# Substitutions in a minibinder against an E. coli PapB/FocB family regulator

The binder covered a mostly helical surface of its target, an Escherichia coli PapB/FocB family regulator of fimbrial expression. That surface included exposed leucines, a loop bearing methionine and tyrosine, and several arginines and lysines.

Target sequence: MDIQNRNKTYLNLLTSKHSMIYLSRGGVGHDHFWLLTELTSIRSEKMIRALYDYFVSGYLRSEICDMHGVSQSNLSLSIKKIQHTYKIVKALEHLN

Starting 80-residue minibinder: MSLEEAIRRAEEVAKRLPEDSDPRDYLEYMLDSVKEDAKRLEELAKAGGLDDPEERRLVEEFLRAEAEKLRRTMERIEGQ

All structures and binding outcomes here came from predictions of the interface, and none was tested experimentally. Each step changed the binder in the best design so far, the incumbent, and was compared with it.

## Step 1

Judged against the starting design, the predicted hold of Arg40→Ile + Ala47→Gln + Glu55→Trp was neither firmer nor looser. Ile40 kept the contact with target Tyr10, Gln47 only grazed the target, and Trp55 reached beyond target Leu11 to Asn7 and Lys8. Contacts lost by binder Met30 and Leu50 may have offset that gain. The incumbent stayed.

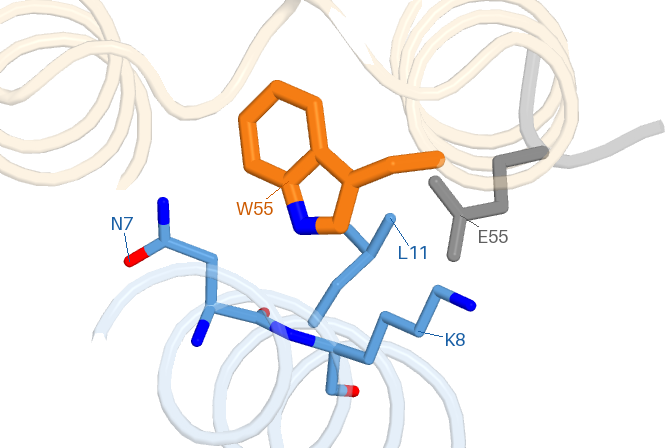
Glu55→Trp beside target Asn7, Lys8 and Leu11, with the old side chain gray, the new one orange and target residues blue. The close-ups each come from a single predicted structure, whose polar contacts are dashed; only those that persist from model to model count as bonds in the text.

## Step 2

In the Leu41→Ala + Leu50→Ile + Gly79→Glu variant, the modeled interaction was preserved, without displacing the incumbent. Ala41 lost target Leu14, Ile50 lost target Leu11, and position 79 remained out of contact. Binder Asp37, Glu55 and Lys69 also shed contacts, suggesting that this part of the interface was forgiving.

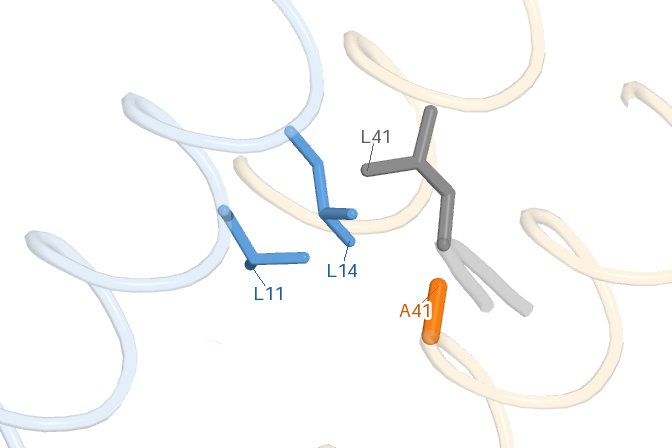
Leu41→Ala with target Leu11 and Leu14.

## Step 3

The Glu19→His + Ser33→Asp + Leu58→Asn variant showed better predicted binding and became the incumbent. His19 traded a backbone hydrogen bond with target Arg61 for a hydrogen bond to target Gln72. Where serine had only brushed target Lys87, Asp33 formed a salt bridge. Asn58 made no lasting contact, while binder Glu55 paired with target Lys8. Better charge matching plausibly helped, though no substitution was isolated.

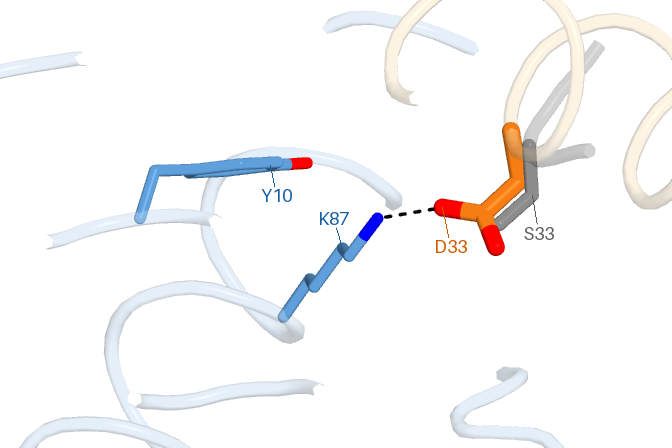
Ser33→Asp with target Tyr10 and Lys87.

## Step 4

The computed effect of Asp33→Arg + Arg40→Tyr + Phe62→Trp on binding was detrimental, and the variant was dropped. Arg33 put a positive charge beside target Lys87 in place of the salt bridge, a likely penalty. Tyr40 lay against target Tyr10 and Leu14 but lost arginine's hydrogen bond to target Asn7. Trp62 kept target Thr15 and lost Leu14.

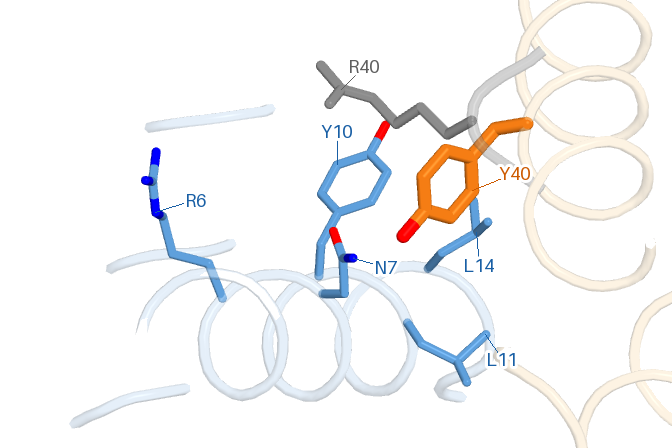
Arg40→Tyr among target Asn7, Tyr10, Leu11 and Leu14.

## Step 5

Glu28→Phe + Leu41→Ile + Leu44→Tyr appeared to leave modeled binding unaffected, so the incumbent stood. Phe28 lost a marginal contact with target Arg61, Ile41 settled against target Leu14, and Tyr44 moved from target Gln4 and Lys8 to Asn7 and Leu11. This end of the binder's second helix seemed to allow alternative packing arrangements.

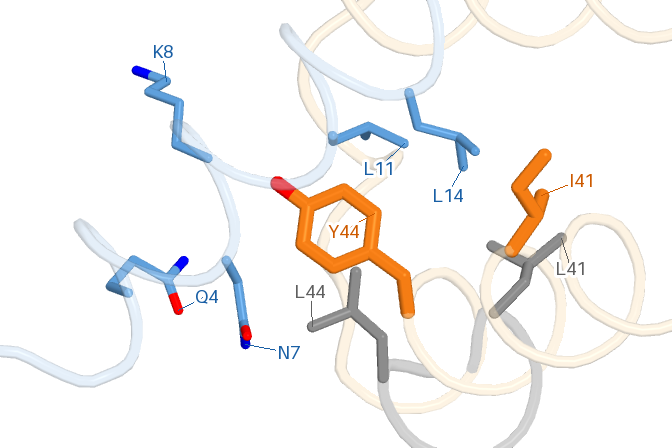
Leu44→Tyr and Leu41→Ile facing target Gln4, Asn7, Lys8, Leu11 and Leu14.

## Step 6

For Asp22→Gln + Ala47→Asn, predicted affinity fell sharply, and the pair was discarded. Neutral Gln22 still touched target Arg25 but could not replace aspartate's salt bridge. Asn47 contacted target Gln4 as alanine had, making position 22 the likelier cause.

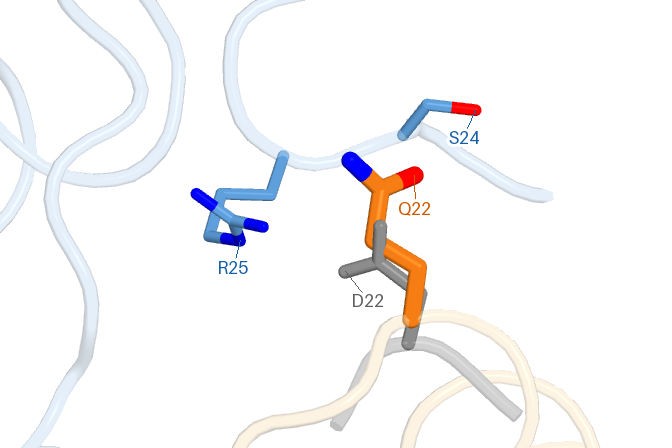
Asp22→Gln beside target Ser24 and Arg25.

## Step 7

Against the incumbent, the predicted hold of Tyr26→Thr + Glu36→Leu + Leu44→Asn was far looser, and it was rejected. No reliable binding arrangement emerged. Tyr26 had rested on target Met20 and Tyr22, Leu44 on target Gln4 and Lys8, and Glu36 had only skimmed target Tyr10. Removing the aromatic ring may have mattered, but the blame could not be apportioned.

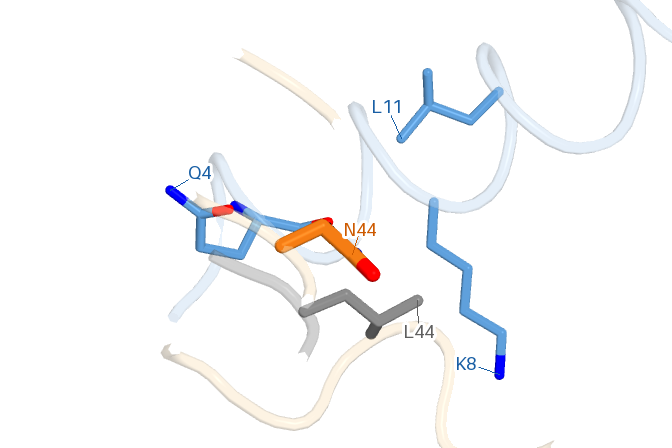
Leu44→Asn with target Gln4, Lys8 and Leu11.

## Step 8

In the Asp33→Val + Arg40→Thr + Leu44→Pro variant, the modeled interaction was weakened, leaving the incumbent in place. Val33 could not pair with target Lys87, Thr40 and Pro44 lost hold of the target's N-terminal helix, and the binder shifted. Proline lacks a backbone amide hydrogen and may also have disturbed the binder's helix.

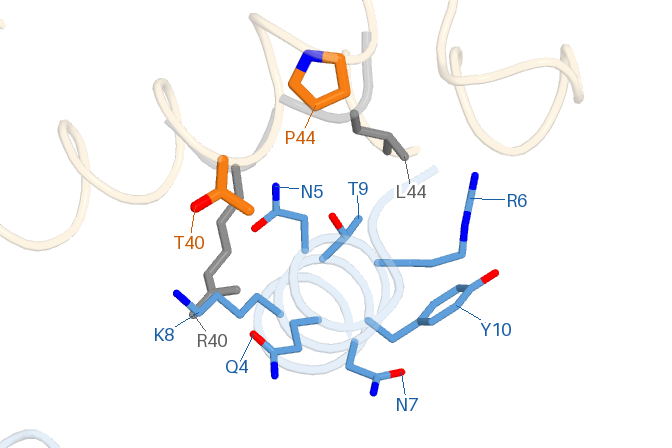
Arg40→Thr and Leu44→Pro opposite the target stretch from Gln4 to Tyr10.

## Step 9

The Tyr29→Val + Gly48→Ala variant showed much poorer predicted binding and was set aside. It could not be placed on the target with confidence. Tyr29 had contacted target Met20, Ile21, Tyr22 and Gln83 and hydrogen-bonded to the Ile21 backbone. Gly48 had only grazed target Gln4, but loop glycines can adopt conformations that alanine resists. Either substitution, or their combination, could have been responsible.

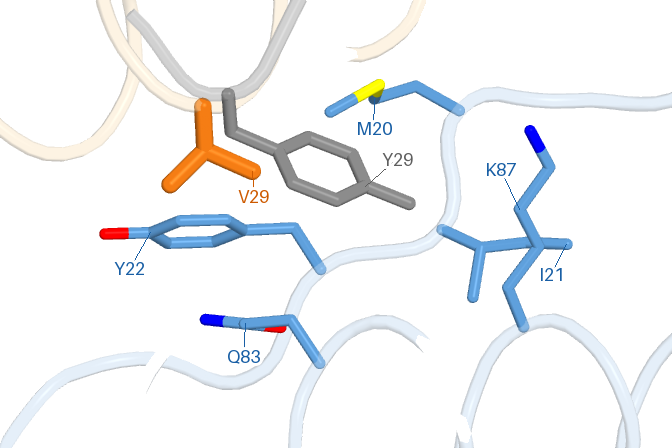
Tyr29→Val among target Met20, Ile21, Tyr22, Gln83 and Lys87.

## Step 10

The computed effect of Tyr26→Phe + Asp32→Val on binding was unfavorable, and neither was kept. Phe26 preserved the packing against target Met20 and Tyr22. Val32, however, lost both packing and a salt bridge with target Lys80, and binder Glu55 parted from target Lys8. Those losses offered the readier explanation.

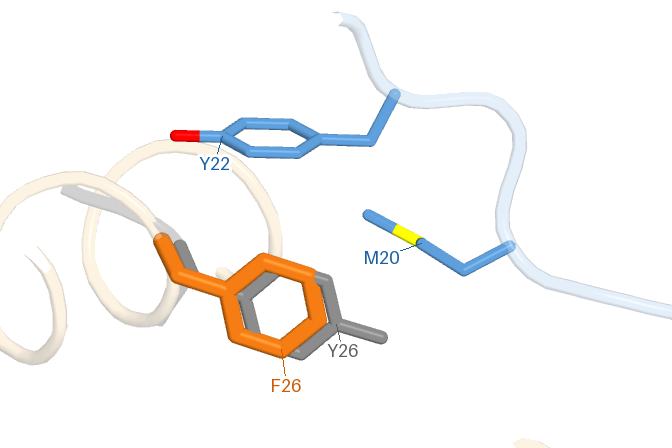
Tyr26→Phe against target Met20 and Tyr22.

## Step 11

Asp22→Glu + Glu43→Phe appeared to impair modeled binding severely, so the incumbent remained. Glu22 kept the salt bridge to target Arg25 and added a hydrogen bond to target Tyr22, while Phe43 lost one to target Asn7. These contacts did not explain so large a drop.

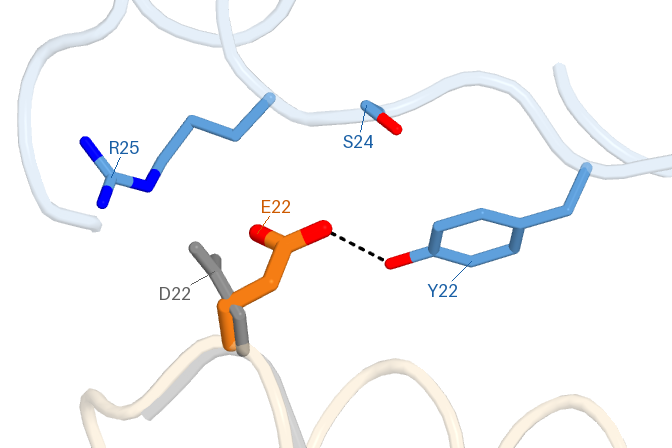
Asp22→Glu near target Tyr22, Ser24 and Arg25.

## Step 12

For Asp25→Leu + Asp37→Asn + Phe62→Tyr, predicted affinity fell, and the variant was dropped. Leu25 touched target Arg61 but lost aspartate's salt bridge to it and hydrogen bond to target Tyr54. Binder Asp20 also lost its bond to the Arg61 backbone, so this polar network probably suffered. Asn37 gave up a salt bridge with target Lys87, and Tyr62 lost target Leu14.

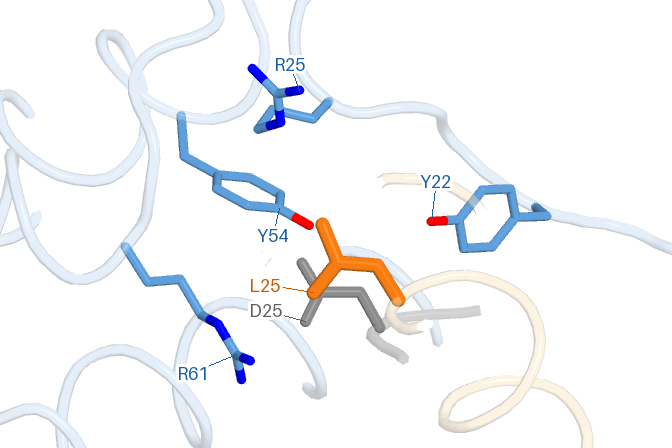
Asp25→Leu among target Tyr22, Arg25, Tyr54 and Arg61.

## Step 13

The predicted hold of Tyr29→Val + Glu43→Asn + Phe62→Thr was firmer, making it the new incumbent. Val29 lost target Ile21 but still met Met20, Tyr22 and Gln83. Asn43 left target Asn7, and Thr62 kept target Leu14 but not Thr15. The gain may have arisen elsewhere: binder His19 formed a backbone hydrogen bond with target Arg61, and binder Asp33 and Glu36 gained contacts with target Lys87. Tyr29→Val had also appeared in step 9, so its accompanying substitutions evidently mattered.

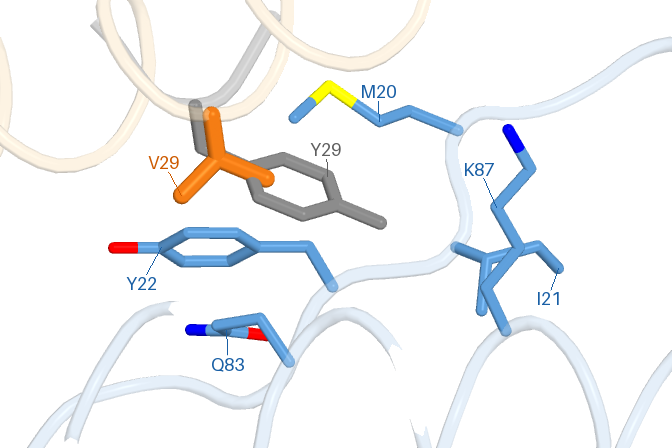
Tyr29→Val with target Met20, Ile21, Tyr22, Gln83 and Lys87.

## Step 14

In the Tyr26→Ala + Asp32→Asn variant, the modeled interaction was greatly weakened, and the incumbent stood. Ala26 kept only target Tyr22, and binder Val29 lost target Met20 too, probably leaving that hydrophobic side chain poorly covered. Asn32 no longer engaged target Lys80, and binder Glu36 lost its salt bridge to target Lys87.

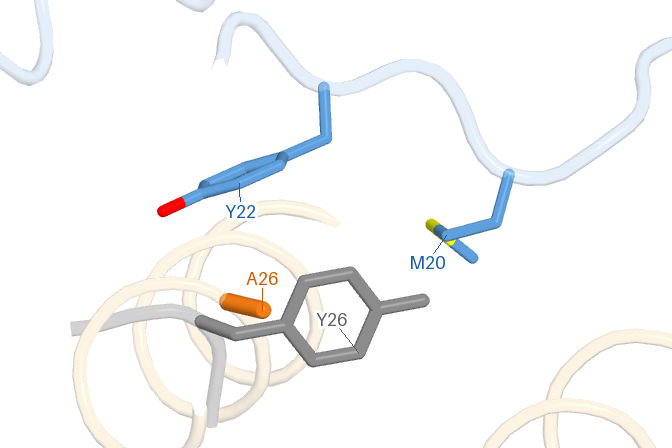
Tyr26→Ala facing target Met20 and Tyr22.

## Step 15

The Leu44→Ile + Glu66→Asp variant showed essentially unchanged predicted binding and was not carried forward. Ile44 lay against target Asn7 and Leu11 just as leucine had. Asp66 exchanged a glancing contact with target Leu14 for a hydrogen bond to target Ser16, without evident benefit.

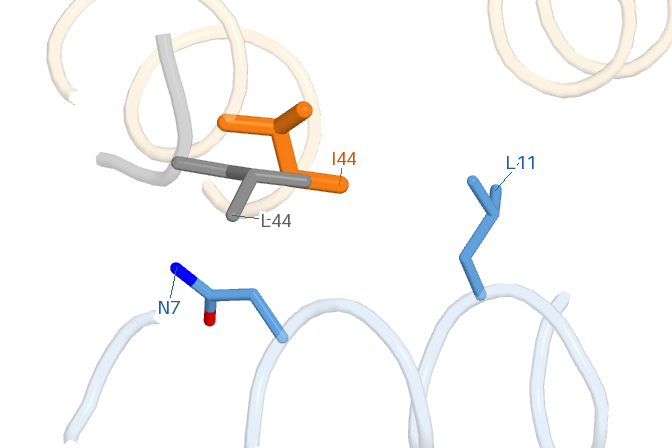
Leu44→Ile against target Asn7 and Leu11.

## Step 16

The computed effect of Asp20→Trp + Arg40→Asn + Lys69→Ser on binding was strongly detrimental, and it was rejected. No dependable complex was obtained. Asp20 had nestled against target Leu60, hydrogen-bonding to Ser62 and the backbone of Arg61 and Ser62, a role bulky tryptophan seemed unlikely to fill. Arg40 had touched target Tyr10, and Lys69 had bonded to the target's His18 backbone.

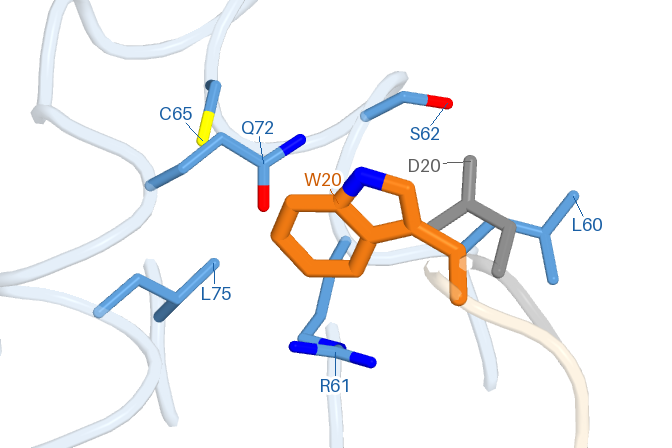
Asp20→Trp laid onto the earlier design's pose, near target Leu60, Arg61 and Ser62.

## Step 17

His19→Tyr + Asp37→Gly appeared to enhance modeled binding, and this variant became the incumbent. Tyr19 kept the backbone bond to target Arg61 and packed against Arg61 and Gln72, replacing histidine's hydrogen bond to Gln72. Binder Glu28 gained a salt bridge with target Arg61, although binder Arg24 brought a like charge close. Gly37 surrendered contacts with target Tyr10, Leu14 and Lys87, and binder Asp32 and Glu36 lost salt bridges. The gains around target Arg61 may have outweighed these losses.

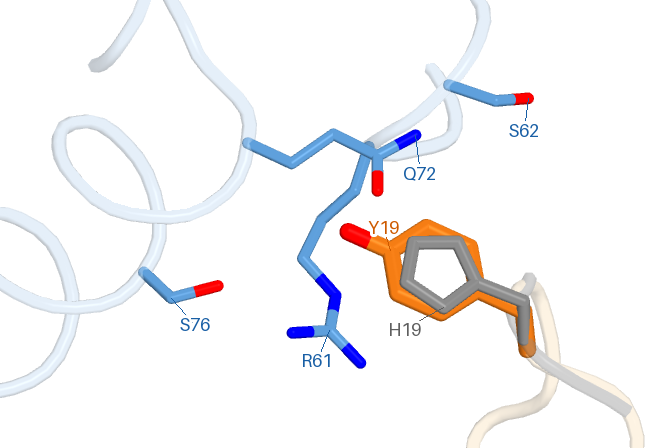
His19→Tyr beside target Arg61, Ser62, Gln72 and Ser76.

## Step 18

For Asp25→Gln + Glu28→Gln + Val29→Gln, predicted affinity fell steeply, and the incumbent stayed. The binder's placement became uncertain. The substitutions removed both acids that had paired with target Arg61 and made the contact with target Met20 and Tyr22 more polar, and either change could have hurt.

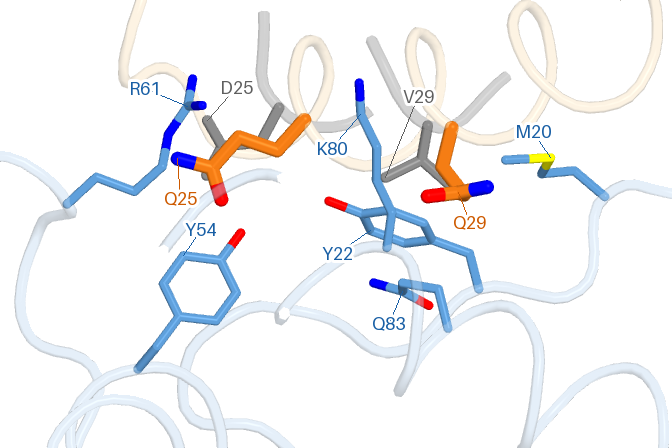
Val29→Gln and Asp25→Gln laid onto the earlier design's pose, near target Met20, Tyr22, Tyr54 and Arg61.

## Step 19

The predicted hold of Asp20→Asn + Leu41→Tyr + Glu66→Gln was much looser, and it was not kept. Asn20 retained its bonds to target Ser62 but lost the one to the Arg61 backbone, perhaps because an amide accepts hydrogen bonds less well than a carboxylate. Tyr41 only brushed target Leu11, which leucine had packed against, and Gln66 moved from target Thr15 to Leu14.

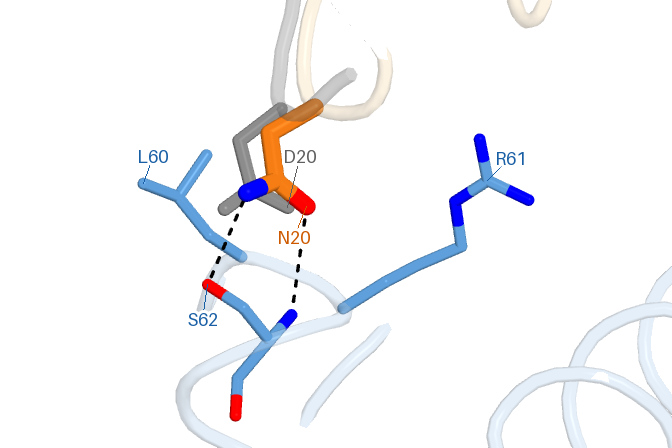
Asp20→Asn beside target Leu60, Arg61 and Ser62.

## What this target wants from a binder

The best design came from step 17 and carried forward the substitutions of steps 3 and 13. Its interface was confidently modeled, and its predicted binding was far better than the start's.

Final sequence: MSLEEAIRRAEEVAKRLPYDSDPRDYLEVMLDDVKEGAKRLENLAKAGGLDDPEERRNVEETLRAEAEKLRRTMERIEGQ

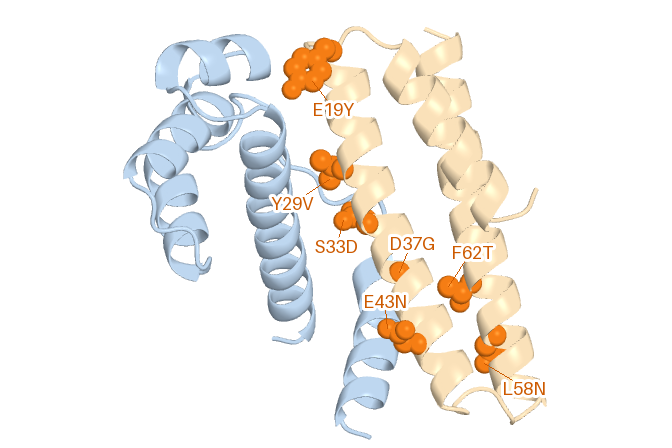
The final complex, with the target pale blue, the binder pale orange and side chains that differ from the start as orange spheres.

Substitutions always came in groups, so preferences at single positions remained inferences. The predictions favored acidic binder residues facing the target's basic ones: Asp22 at Arg25, Asp25 at Arg61 and Tyr54, and Asp33 at Lys87, with Glu28 and Asp32 contacting Arg61 and Lys80. In the binder's loop, they favored Asp20 against the backbone of target Arg61 and Ser62, with aromatic Tyr19 alongside.

Over target Met20 and Tyr22, the predictions favored a large aromatic at binder position 26, supported by Met30 and a hydrophobic residue at 29, where valine could suffice. Binder positions 40, 41 and 44, facing the target's N-terminal helix, tolerated several hydrophobic replacements without gain.

The changes to avoid, on these predictions, were replacing binder Asp20, Asp22, Asp25 or Asp32, shrinking Tyr26, putting proline in the contact helix, and placing a positive charge opposite target Lys87.